# Side-chain changes in a nanobody designed against a DUF433 protein

The target is a DUF433 domain-containing protein from Cyanophyceae, possibly one domain of it: MNAKLVNSLVQIIESLTPEEQSLLFERLHNNTIQVTPGVCGGQPRIRNTRIPVWTLVAFRQQGADDEELLRNYPTLNPADLSATWLYYEQHREECDRVIASLNEDRDD

The starting binder is a 113-residue nanobody, numbered sequentially rather than by an antibody scheme: QVQLQESGGGLVQPGGSLRLSCAASGTTLKKNIVGWYRQAPGKERELVASILSRGMINYAESVEGRFTISRDNVKNTLYLQMNSLKPEDTAMYYCRDFRSKSWGQGTQVTVSS

Computed backbone of the complex, before any changes:
């Protein structure tokens, strides 16, 4: 464990603008969340799986914890869930709107 | 109080079909994530299929293309259509309502020649 390196990285990250921090986090997670036309309806998904980000978020909103999600989706790992939650925080309004629309509309 | 009652299990030959039902009371399924799990002898319970809406359905890889989950919001009932059944599908099948964390008591599906 190189604590001095970690502390230096934290100081560099804290000097970034909010826009630069968003870009950094996006690049660190750039291969975990994929958007591919024709796969999962073009919704963001985890790596090369068919598991949409919005599905995992919907489960969490209804009380599922990380352990239950990993048990339910054996192809996922803890880093996948971390990237999902970060992606949700960066796209909260879009995700909440999509989930609300699916709950509300055509299933009535 | 939430009650989930599975039905439709039975003995069927390989290649056959069954339709499982899960009638719910004390909760409204249409707003909840609901799903089917199965537990084979000596194995842990595994998620087979889940549904929030028609646009948010997921299947385990082992059943995709053969099983179809659906929900009737008027009857407040969850279904699992199981086609092209294989001996490895033999298990106790459970319905779950994720919001209330409720389970049904299960219905046995046995696929043997």
């Amino acid at each position: 464990m190189n604590a001095k390196l970690v502390n230096s990285l934290v100081q560099i990250i804290e000097s970034l603008t909010p826009e630069e921090q968003s870009l950094l986090f996006e690049r660190l997670h750039n291969n975990t969340i994929q958007v591919t036309p024709g796969v999962c309806g073009g919704q963001p998904r985890i790596r090369n799986t068919r598991i949409p980000v919005w599905t995992l978020v919907a489960f969490r909103q209804q009380g599922a914890d990380d352990e239950e999600l990993l048990r339910n989706y054996p192809t996922l790992n803890p880093a996948d869930l971390s990237a999902t939650w970060l992606y949700y925080e960066q796209h909260r309004e879009e995700c909440d709107r999509v989930i609300a629309s699916l709950n509300e509309d055509r299933d009535d | 109080q939430v009650q989930l009652q599975e039905s439709g299990g039975g003995l069927v030959q390989p290649g056959g079909s069954l339709r499982l039902s899960c009638a719910a009371s004390g909760t409204t399924l249409k707003k909840n994530i609901v799903g089917w799990y199965r537990q084979a002898p000596g194995k842990e319970r595994e998620l087979v299929a889940s549904i929030l809406s028609r646009g948010m359905i997921n299947y385990a890889e082992s059943v995709e293309g053969r099983f179809t989950i659906s929900r009737d919001n008027v009857k407040n009932t969850l279904y699992l259509q199981m086609n092209s059944l294989k001996p490895e599908d033999t298990a106790m099948y459970y319905c779950r309502d994720f919001r209330s964390k409720s389970w049904g008591q299960g219905t046995q599906v046995t696929v043997s020649s």

All structures and outcomes described here are model predictions, not experimental results.

The site is largely helical. The binder's Ile33 (CDR1), Met56 (CDR2) and Phe98 (CDR3) cover a mostly nonpolar patch formed by target Trp54, Thr55, Ala58, Phe59 and Leu102. Around it, the CDR1 backbone hydrogen-bonds to target Gln62, framework residues meet target Asn72 and Tyr73, and binder Arg96 forms a salt bridge with target Glu68.

Every change is made in the binder. Each mutant is built on and compared with the baseline, the best design so far, and its changes carry forward only if it improves on that baseline.

(1) The Leu52Tyr + Arg54Asn mutant is predicted to bind much less strongly. In the baseline's CDR2, Leu52 rests against target Asn103, while Arg54 only grazes target Arg106 and Asp107. The mutant cannot be placed reliably on the target, so its contacts are unknown. Either the larger, more polar tyrosine or the lost positive charge could be responsible.

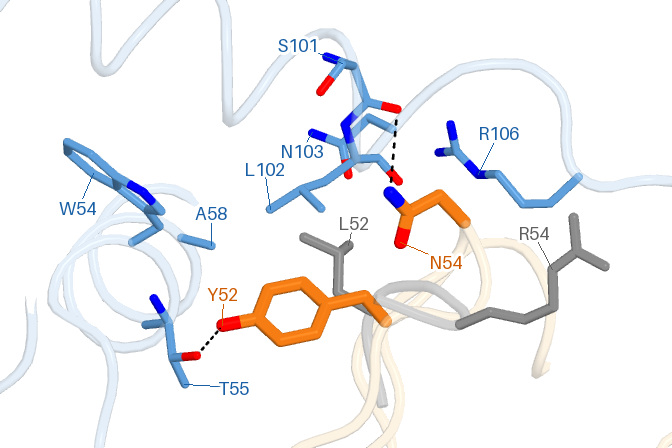
Leu52Tyr + Arg54Asn near target Leu102, Asn103 and Arg106, with old side chains in gray, new ones in orange and target residues in blue. The close-ups each come from a single predicted structure, whose polar contacts are dashed; the description keeps to bonds found in a majority of the models.

(2) Ser50Phe + Asn58Tyr is a probable impairment. Both positions lie in CDR2, where Ser50 just reaches target Phe59 and Tyr73, and Asn58 hydrogen-bonds to target Thr55. No dependable binding arrangement emerges. Two aromatic rings in place of compact polar groups may crowd this region, although their effects cannot be separated.

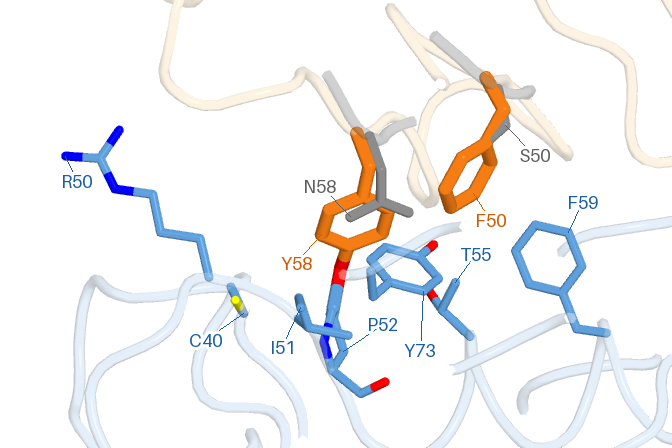
Ser50Phe + Asn58Tyr near target Pro52, Thr55, Phe59 and Tyr73.

(3) Given Ser50Leu alone, the binder is expected to bind the target worse. Leucine might seem a natural partner for the rings of target Phe59 and Tyr73, yet the complex becomes uncertain. The serine's light contact evidently need not mean that there is room for more.

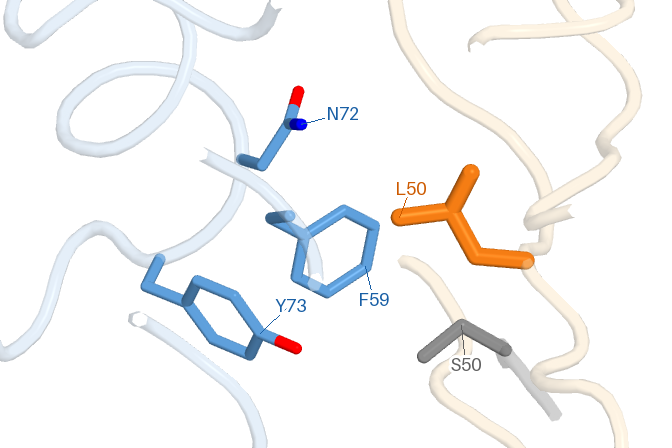
Ser50Leu beside target Phe59, Asn72 and Tyr73.

(4) Introducing Asn58Pro + Phe98Tyr is predicted to leave affinity about the same. Pro58 gives up the hydrogen bond to target Thr55 and lies against target Pro52. Tyr98 retains the contact with target Phe59 and adds a hydrogen bond to target Asn72. Elsewhere, binder Lys30 gains a salt bridge with target Asp105, while binder Met56 loses target Thr55 and Leu102. Gains and losses may cancel.

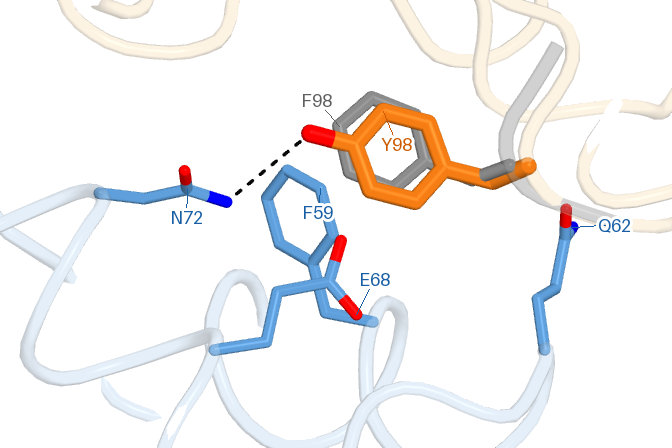
Phe98Tyr among target Phe59, Gln62, Glu68 and Asn72.

(5) When Asn32Ser + Asn58Tyr is applied, modelled binding weakens. Asn32, in CDR1, makes only marginal contact with target Gln62, whereas Asn58 supplies the hydrogen bond to target Thr55. The mutant's position on the target is unresolved. Tyr58 now appears in two impaired mutants, which casts suspicion on its bulk without isolating it.

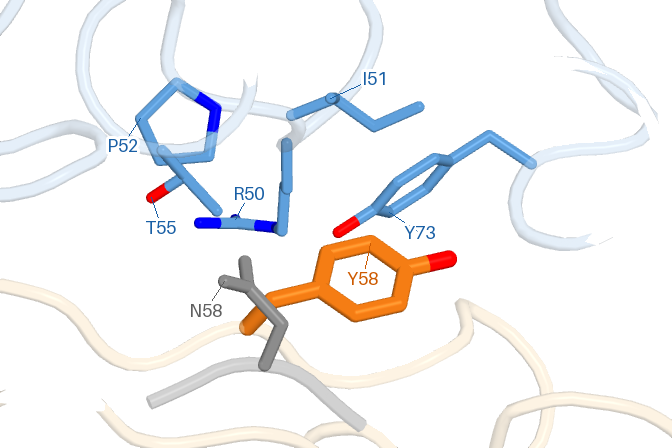
Asn58Tyr near target Arg50, Pro52, Thr55 and Tyr73.

(6) The Ser50Thr + Leu52Tyr mutant is predicted to bind far less strongly, and it yields no trustworthy complex. Threonine adds only a methyl group near target Phe59 and Tyr73, while tyrosine brings a ring and a hydroxyl to the position beside target Asn103. The resemblance to mutant 1 points toward Tyr52, though Thr50 may contribute.

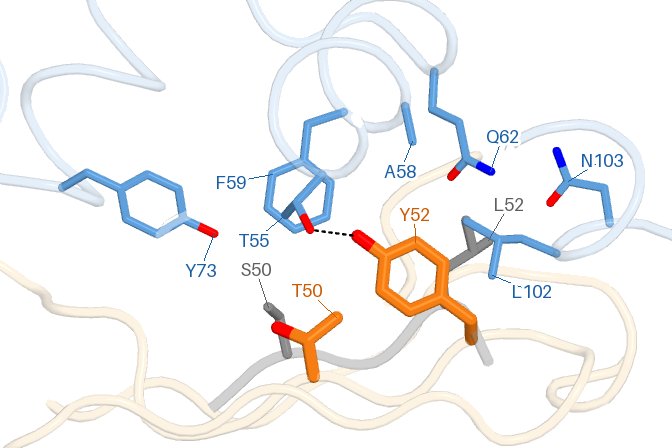
Ser50Thr + Leu52Tyr near target Ala58, Phe59, Tyr73 and Asn103.

(7) Ile33Asp + Ser50Asp is a probable severe impairment. Ile33 lies against target Ala58, Phe59 and Gln62, and its backbone hydrogen-bonds to Gln62. The mutant has no reliable placement, but the baseline geometry would put two carboxylates near target Phe59. Stripping water from charges without supplying partners is costly, a plausible reason for the loss.

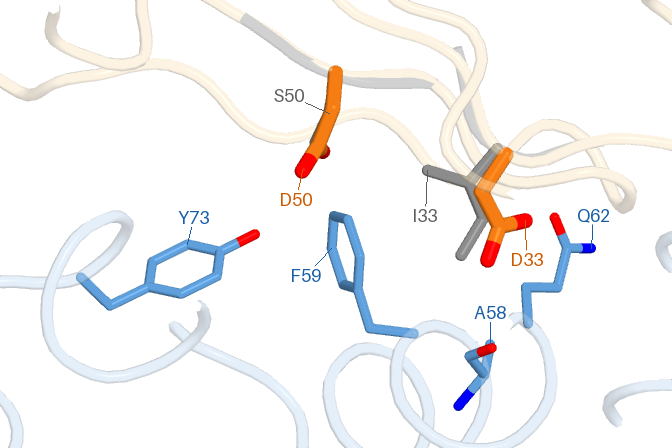
Ile33Asp + Ser50Asp laid onto the earlier design's pose, beside target Ala58, Phe59, Gln62 and Tyr73.

(8) With Ser53Gly + Asn58Gln, the binder is expected to bind the target better, and this mutant becomes the baseline. Gly53 retains little of the serine's contact with target Leu102. Gln58 exchanges the hydrogen bond to target Thr55 for packing against target Pro52, and binder Lys30 gains a salt bridge with target Asp105. Similar shifts bring no gain in mutant 4, so contacts alone do not explain the result. Glycine's backbone freedom or glutamine's longer polar side chain may help.

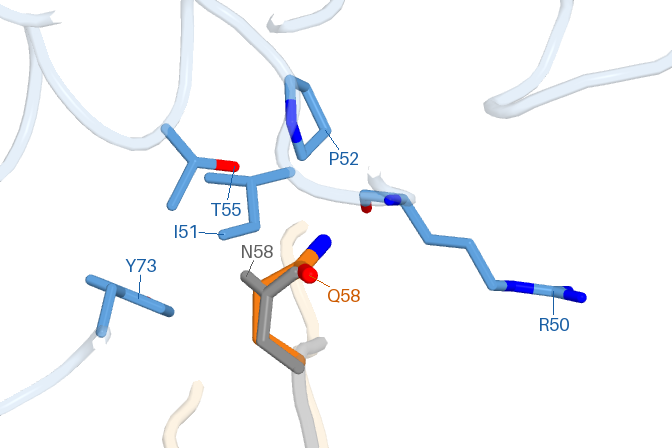
Asn58Gln near target Arg50, Pro52, Thr55 and Tyr73.

(9) Introducing Lys31Asn + Met56Arg is predicted to lower affinity sharply. Lys31, in CDR1, hydrogen-bonds to target Gln62 through its backbone, which asparagine could also do. Met56 uses its side chain to cover target Trp54, Thr55 and Leu102, a surface that seems ill suited to arginine's charge. The new contacts cannot be established with confidence.

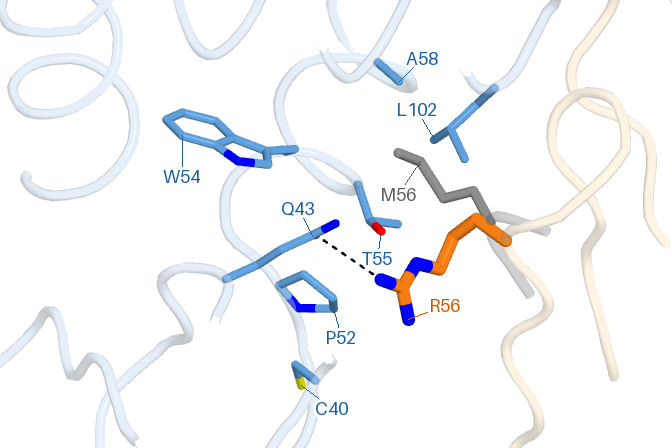
Met56Arg near target Trp54, Thr55, Ala58 and Leu102.

(10) When Lys31Asn is applied alone, computed binding persists essentially unchanged. Asn31 preserves the backbone hydrogen bond to target Gln62, and a salt bridge between binder Glu64 and target Arg50 disappears without evident cost. This tolerance implicates Arg56 in the previous result.

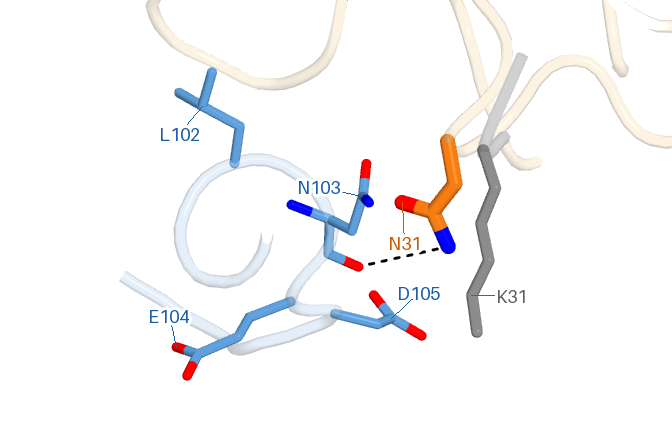
Lys31Asn beside target Leu102, Asn103, Glu104 and Asp105.

(11) The Gln58Leu mutant is predicted to bind less strongly. Leucine leaves target Pro52 for target Ile51, Thr55 and Tyr73. Binder Ser50 gains a hydrogen bond to Tyr73, while binder Lys101 loses one to the backbone of target Gly63. The wider nonpolar contact may come at the price of a less favorable seating of the whole nanobody.

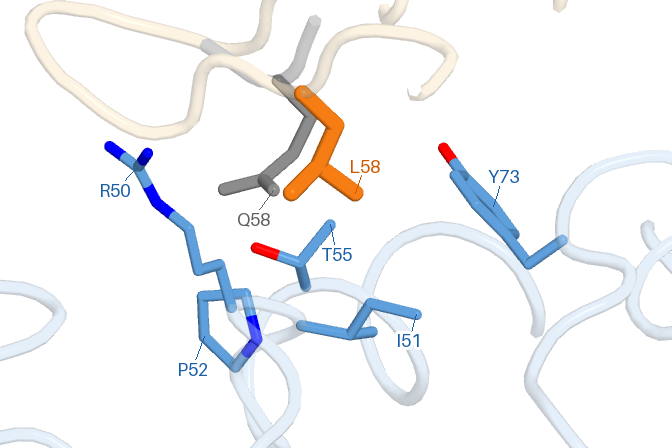
Gln58Leu among target Ile51, Pro52, Thr55 and Tyr73.

(12) Leu52Ser + Gly53Val is a probable major impairment. In this baseline Leu52 skims target Ala58, Gln62 and Asn103, and Gly53 lies just beside target Leu102. No convincing complex is obtained. Serine removes nonpolar bulk and valine restricts a previously flexible backbone, so either could disturb CDR2.

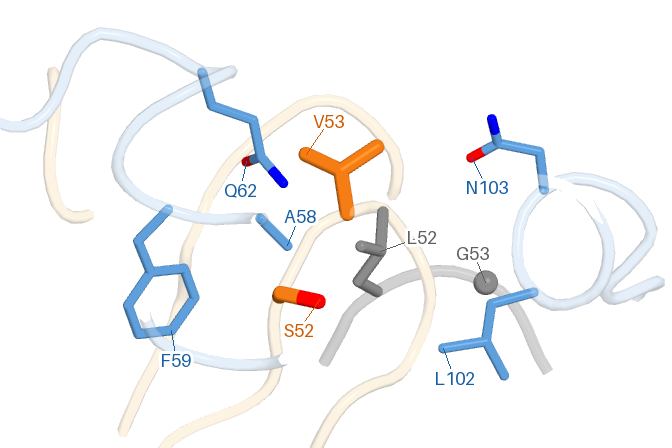
Leu52Ser + Gly53Val near target Ala58, Gln62, Leu102 and Asn103.

(13) If the binder is given Leu52Phe, it is expected to bind the target no differently. The ring replaces the leucine's glancing contacts with packing against target Ala58, Ile99, Leu102 and Asn103, without a net benefit. Since a ring can fit, the Tyr52 mutants may suffer from the hydroxyl or from their accompanying changes.

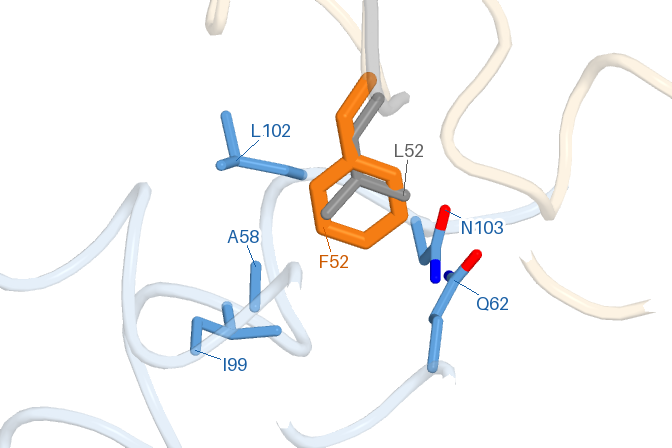
Leu52Phe among target Ala58, Ile99, Leu102 and Asn103.

(14) Introducing Asn32Gly + Phe98Met is expected to keep affinity roughly level. Gly32 forms a backbone hydrogen bond to target Asn103, and Met98 touches target Gln62 as well as Phe59. Binder Glu44 also gains a salt bridge with target Arg71. Against this, hydrogen bonds from binder Lys31 to target Gln62 and from binder Tyr37 to target Asn72 are lost, suggesting an even exchange.

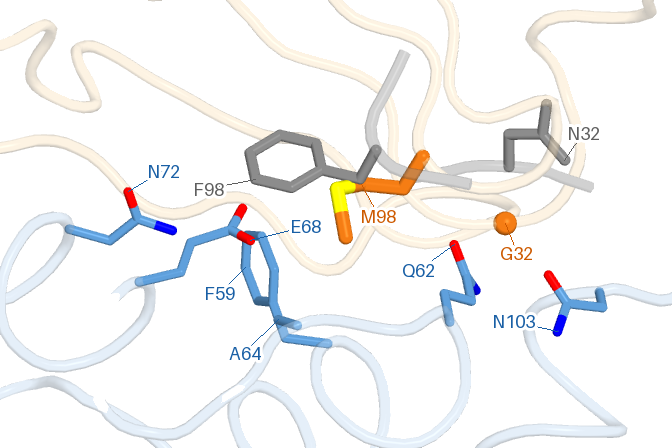
Asn32Gly + Phe98Met near target Phe59, Gln62, Asn72 and Asn103.

(15) When Lys31Asn + Asn32His is applied, modelled binding strengthens, and the mutant becomes the baseline. Asn31 keeps the backbone hydrogen bond to target Gln62 and now lies against target Asn103, while binder Gln58 adds contact with target Thr55. His32, like its predecessor, scarcely reaches Gln62. Because Lys31Asn alone is neutral, the gain appears to need the histidine, perhaps through an indirect effect on the shape of CDR1.

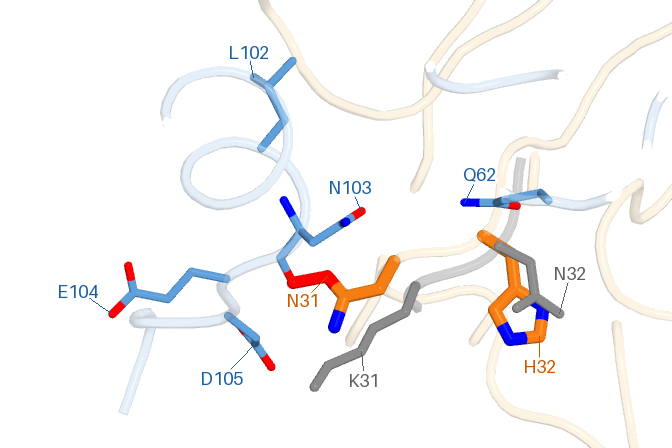
Lys31Asn + Asn32His near target Gln62, Asn103 and Glu104.

(16) The Met56Arg mutant is predicted to bind far less strongly. Methionine's contacts with target Trp54, Thr55 and Leu102 give way to an unresolved complex. With no second change involved, the loss belongs to this position. Both side chains are long and flexible, so the likely difficulty is arginine's bulkier, charged end meeting a mostly nonpolar surface.

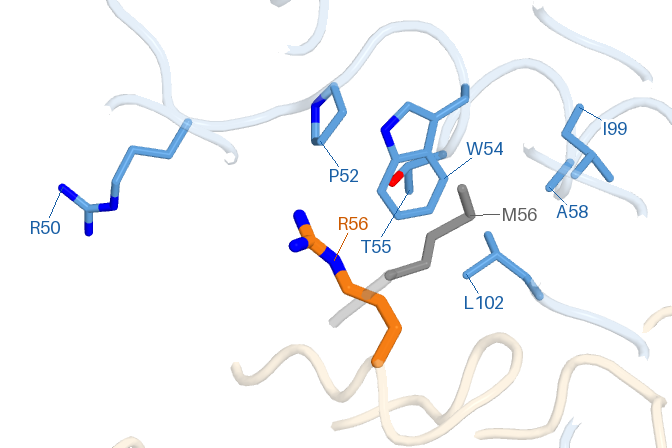
Met56Arg near target Trp54, Thr55, Ile99 and Leu102.

(17) Phe98Val is a probable improvement and is carried into the baseline. The smaller CDR3 side chain still meets target Phe59 and adds target Gln62. Binder Asn31 gains a hydrogen bond to target Asn103, while binder Lys30 loses contact with target Asp105. Met98 reaches the same two residues in a mutant with no net gain, so valine's compact shape may matter, perhaps letting the neighboring loops settle better.

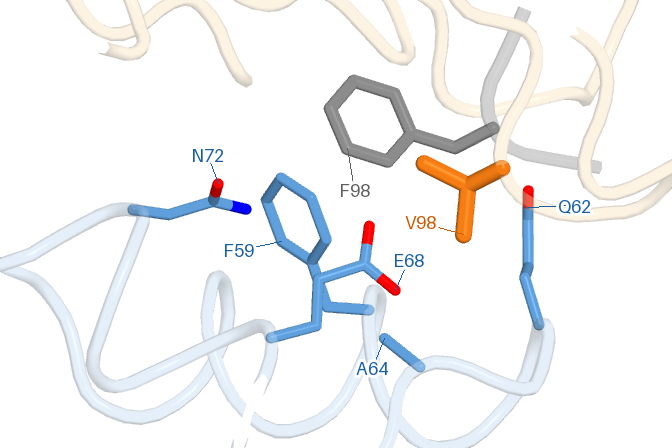
Phe98Val beside target Phe59, Gln62, Ala64 and Glu68.

(18) Given Leu52Phe on this baseline, the binder is expected to bind the target about as before. The ring trades the leucine's contact with target Asn103 for target Ala58, Ile99 and Leu102. Binder Asn31 and Arg54 gain hydrogen bonds to the target backbone at Glu104 and Leu102, respectively. As in mutant 13, the contacts suggest a benefit that the outcome does not show.

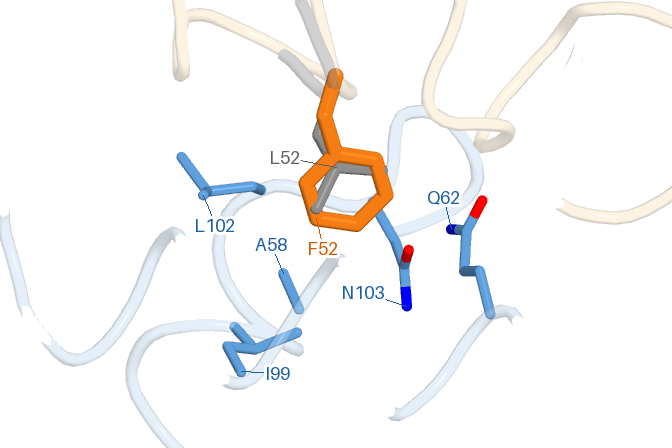
Leu52Phe near target Ala58, Ile99, Leu102 and Asn103.

(19) Introducing Arg54Gly + Met56Arg is predicted to lower affinity greatly. Whereas Arg54 only brushes the target, Gly54 forms backbone hydrogen bonds with target Leu102 and Glu104. Arg56, however, keeps only Leu102 of the methionine's partners, losing target Trp54, Thr55 and Ile99. The hydrogen bond from binder Asn31 to target Asn103 also breaks. Given mutant 16, Arg56 is the likely cause, and the glycine does not rescue it.

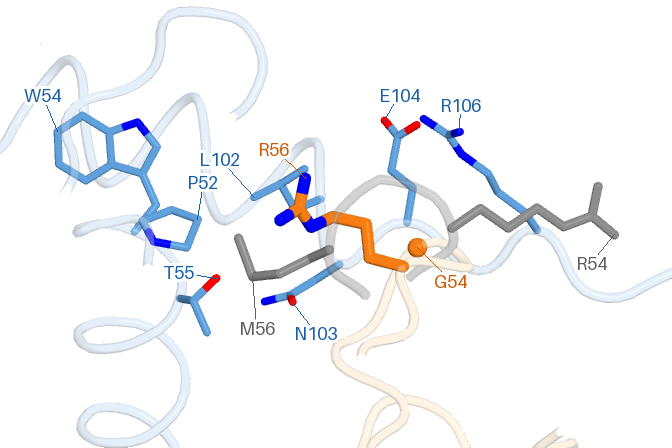
Arg54Gly + Met56Arg near target Trp54, Thr55, Leu102 and Glu104.

The best design overall is mutant 17, which carries Lys31Asn + Asn32His + Ser53Gly + Asn58Gln + Phe98Val. It is predicted to bind far better than the starting nanobody, although its modelled interface is only moderately certain.

Its sequence is: QVQLQESGGGLVQPGGSLRLSCAASGTTLKNHIVGWYRQAPGKERELVASILGRGMIQYAESVEGRFTISRDNVKNTLYLQMNSLKPEDTAMYYCRDVRSKSWGQGTQVTVSS

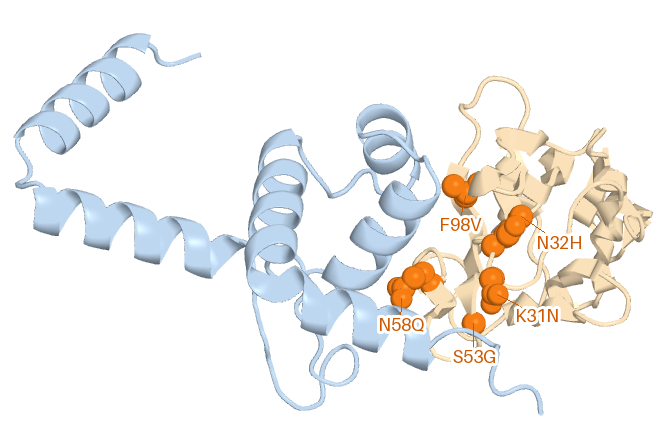
The whole final complex, with the target in pale blue, the binder in pale orange and the side chains that differ from the start as orange spheres.

Against this target, the predictions favor an uncharged, nonpolar center. The clearest case is binder Met56, which covers target Trp54, Thr55, Ile99 and Leu102. Binder Ile33 and Val98 share target Phe59 and Gln62, and compact valine outperforms phenylalanine at position 98. Binder position 52 accepts leucine or phenylalanine about equally, while position 50 fares best as serine.

Around that center, the favored design is polar. Binder Asn31 hydrogen-bonds to target Gln62 and Asn103, and binder Gln58 lies against target Pro52 and Thr55. These arrive together with His32 and Gly53, respectively, and are best kept as pairs. The design also has hydrogen bonds from binder Tyr37 to target Asn72 and from binder Lys101 to the backbone of target Gly63, and salt bridges from binder Arg96 and Glu64 to target Glu68 and Arg50. None of these four binder positions is changed directly, so their importance is untested.

The predictions argue most firmly against arginine at binder position 56, and also against leucine at 50 or 58. On weaker evidence from paired changes, they disfavor aspartate at 33, phenylalanine, threonine or aspartate at 50, tyrosine or serine at 52, valine at 53 and tyrosine at 58. They favor side chains matched in size and polarity to their surroundings over those that merely add contacts.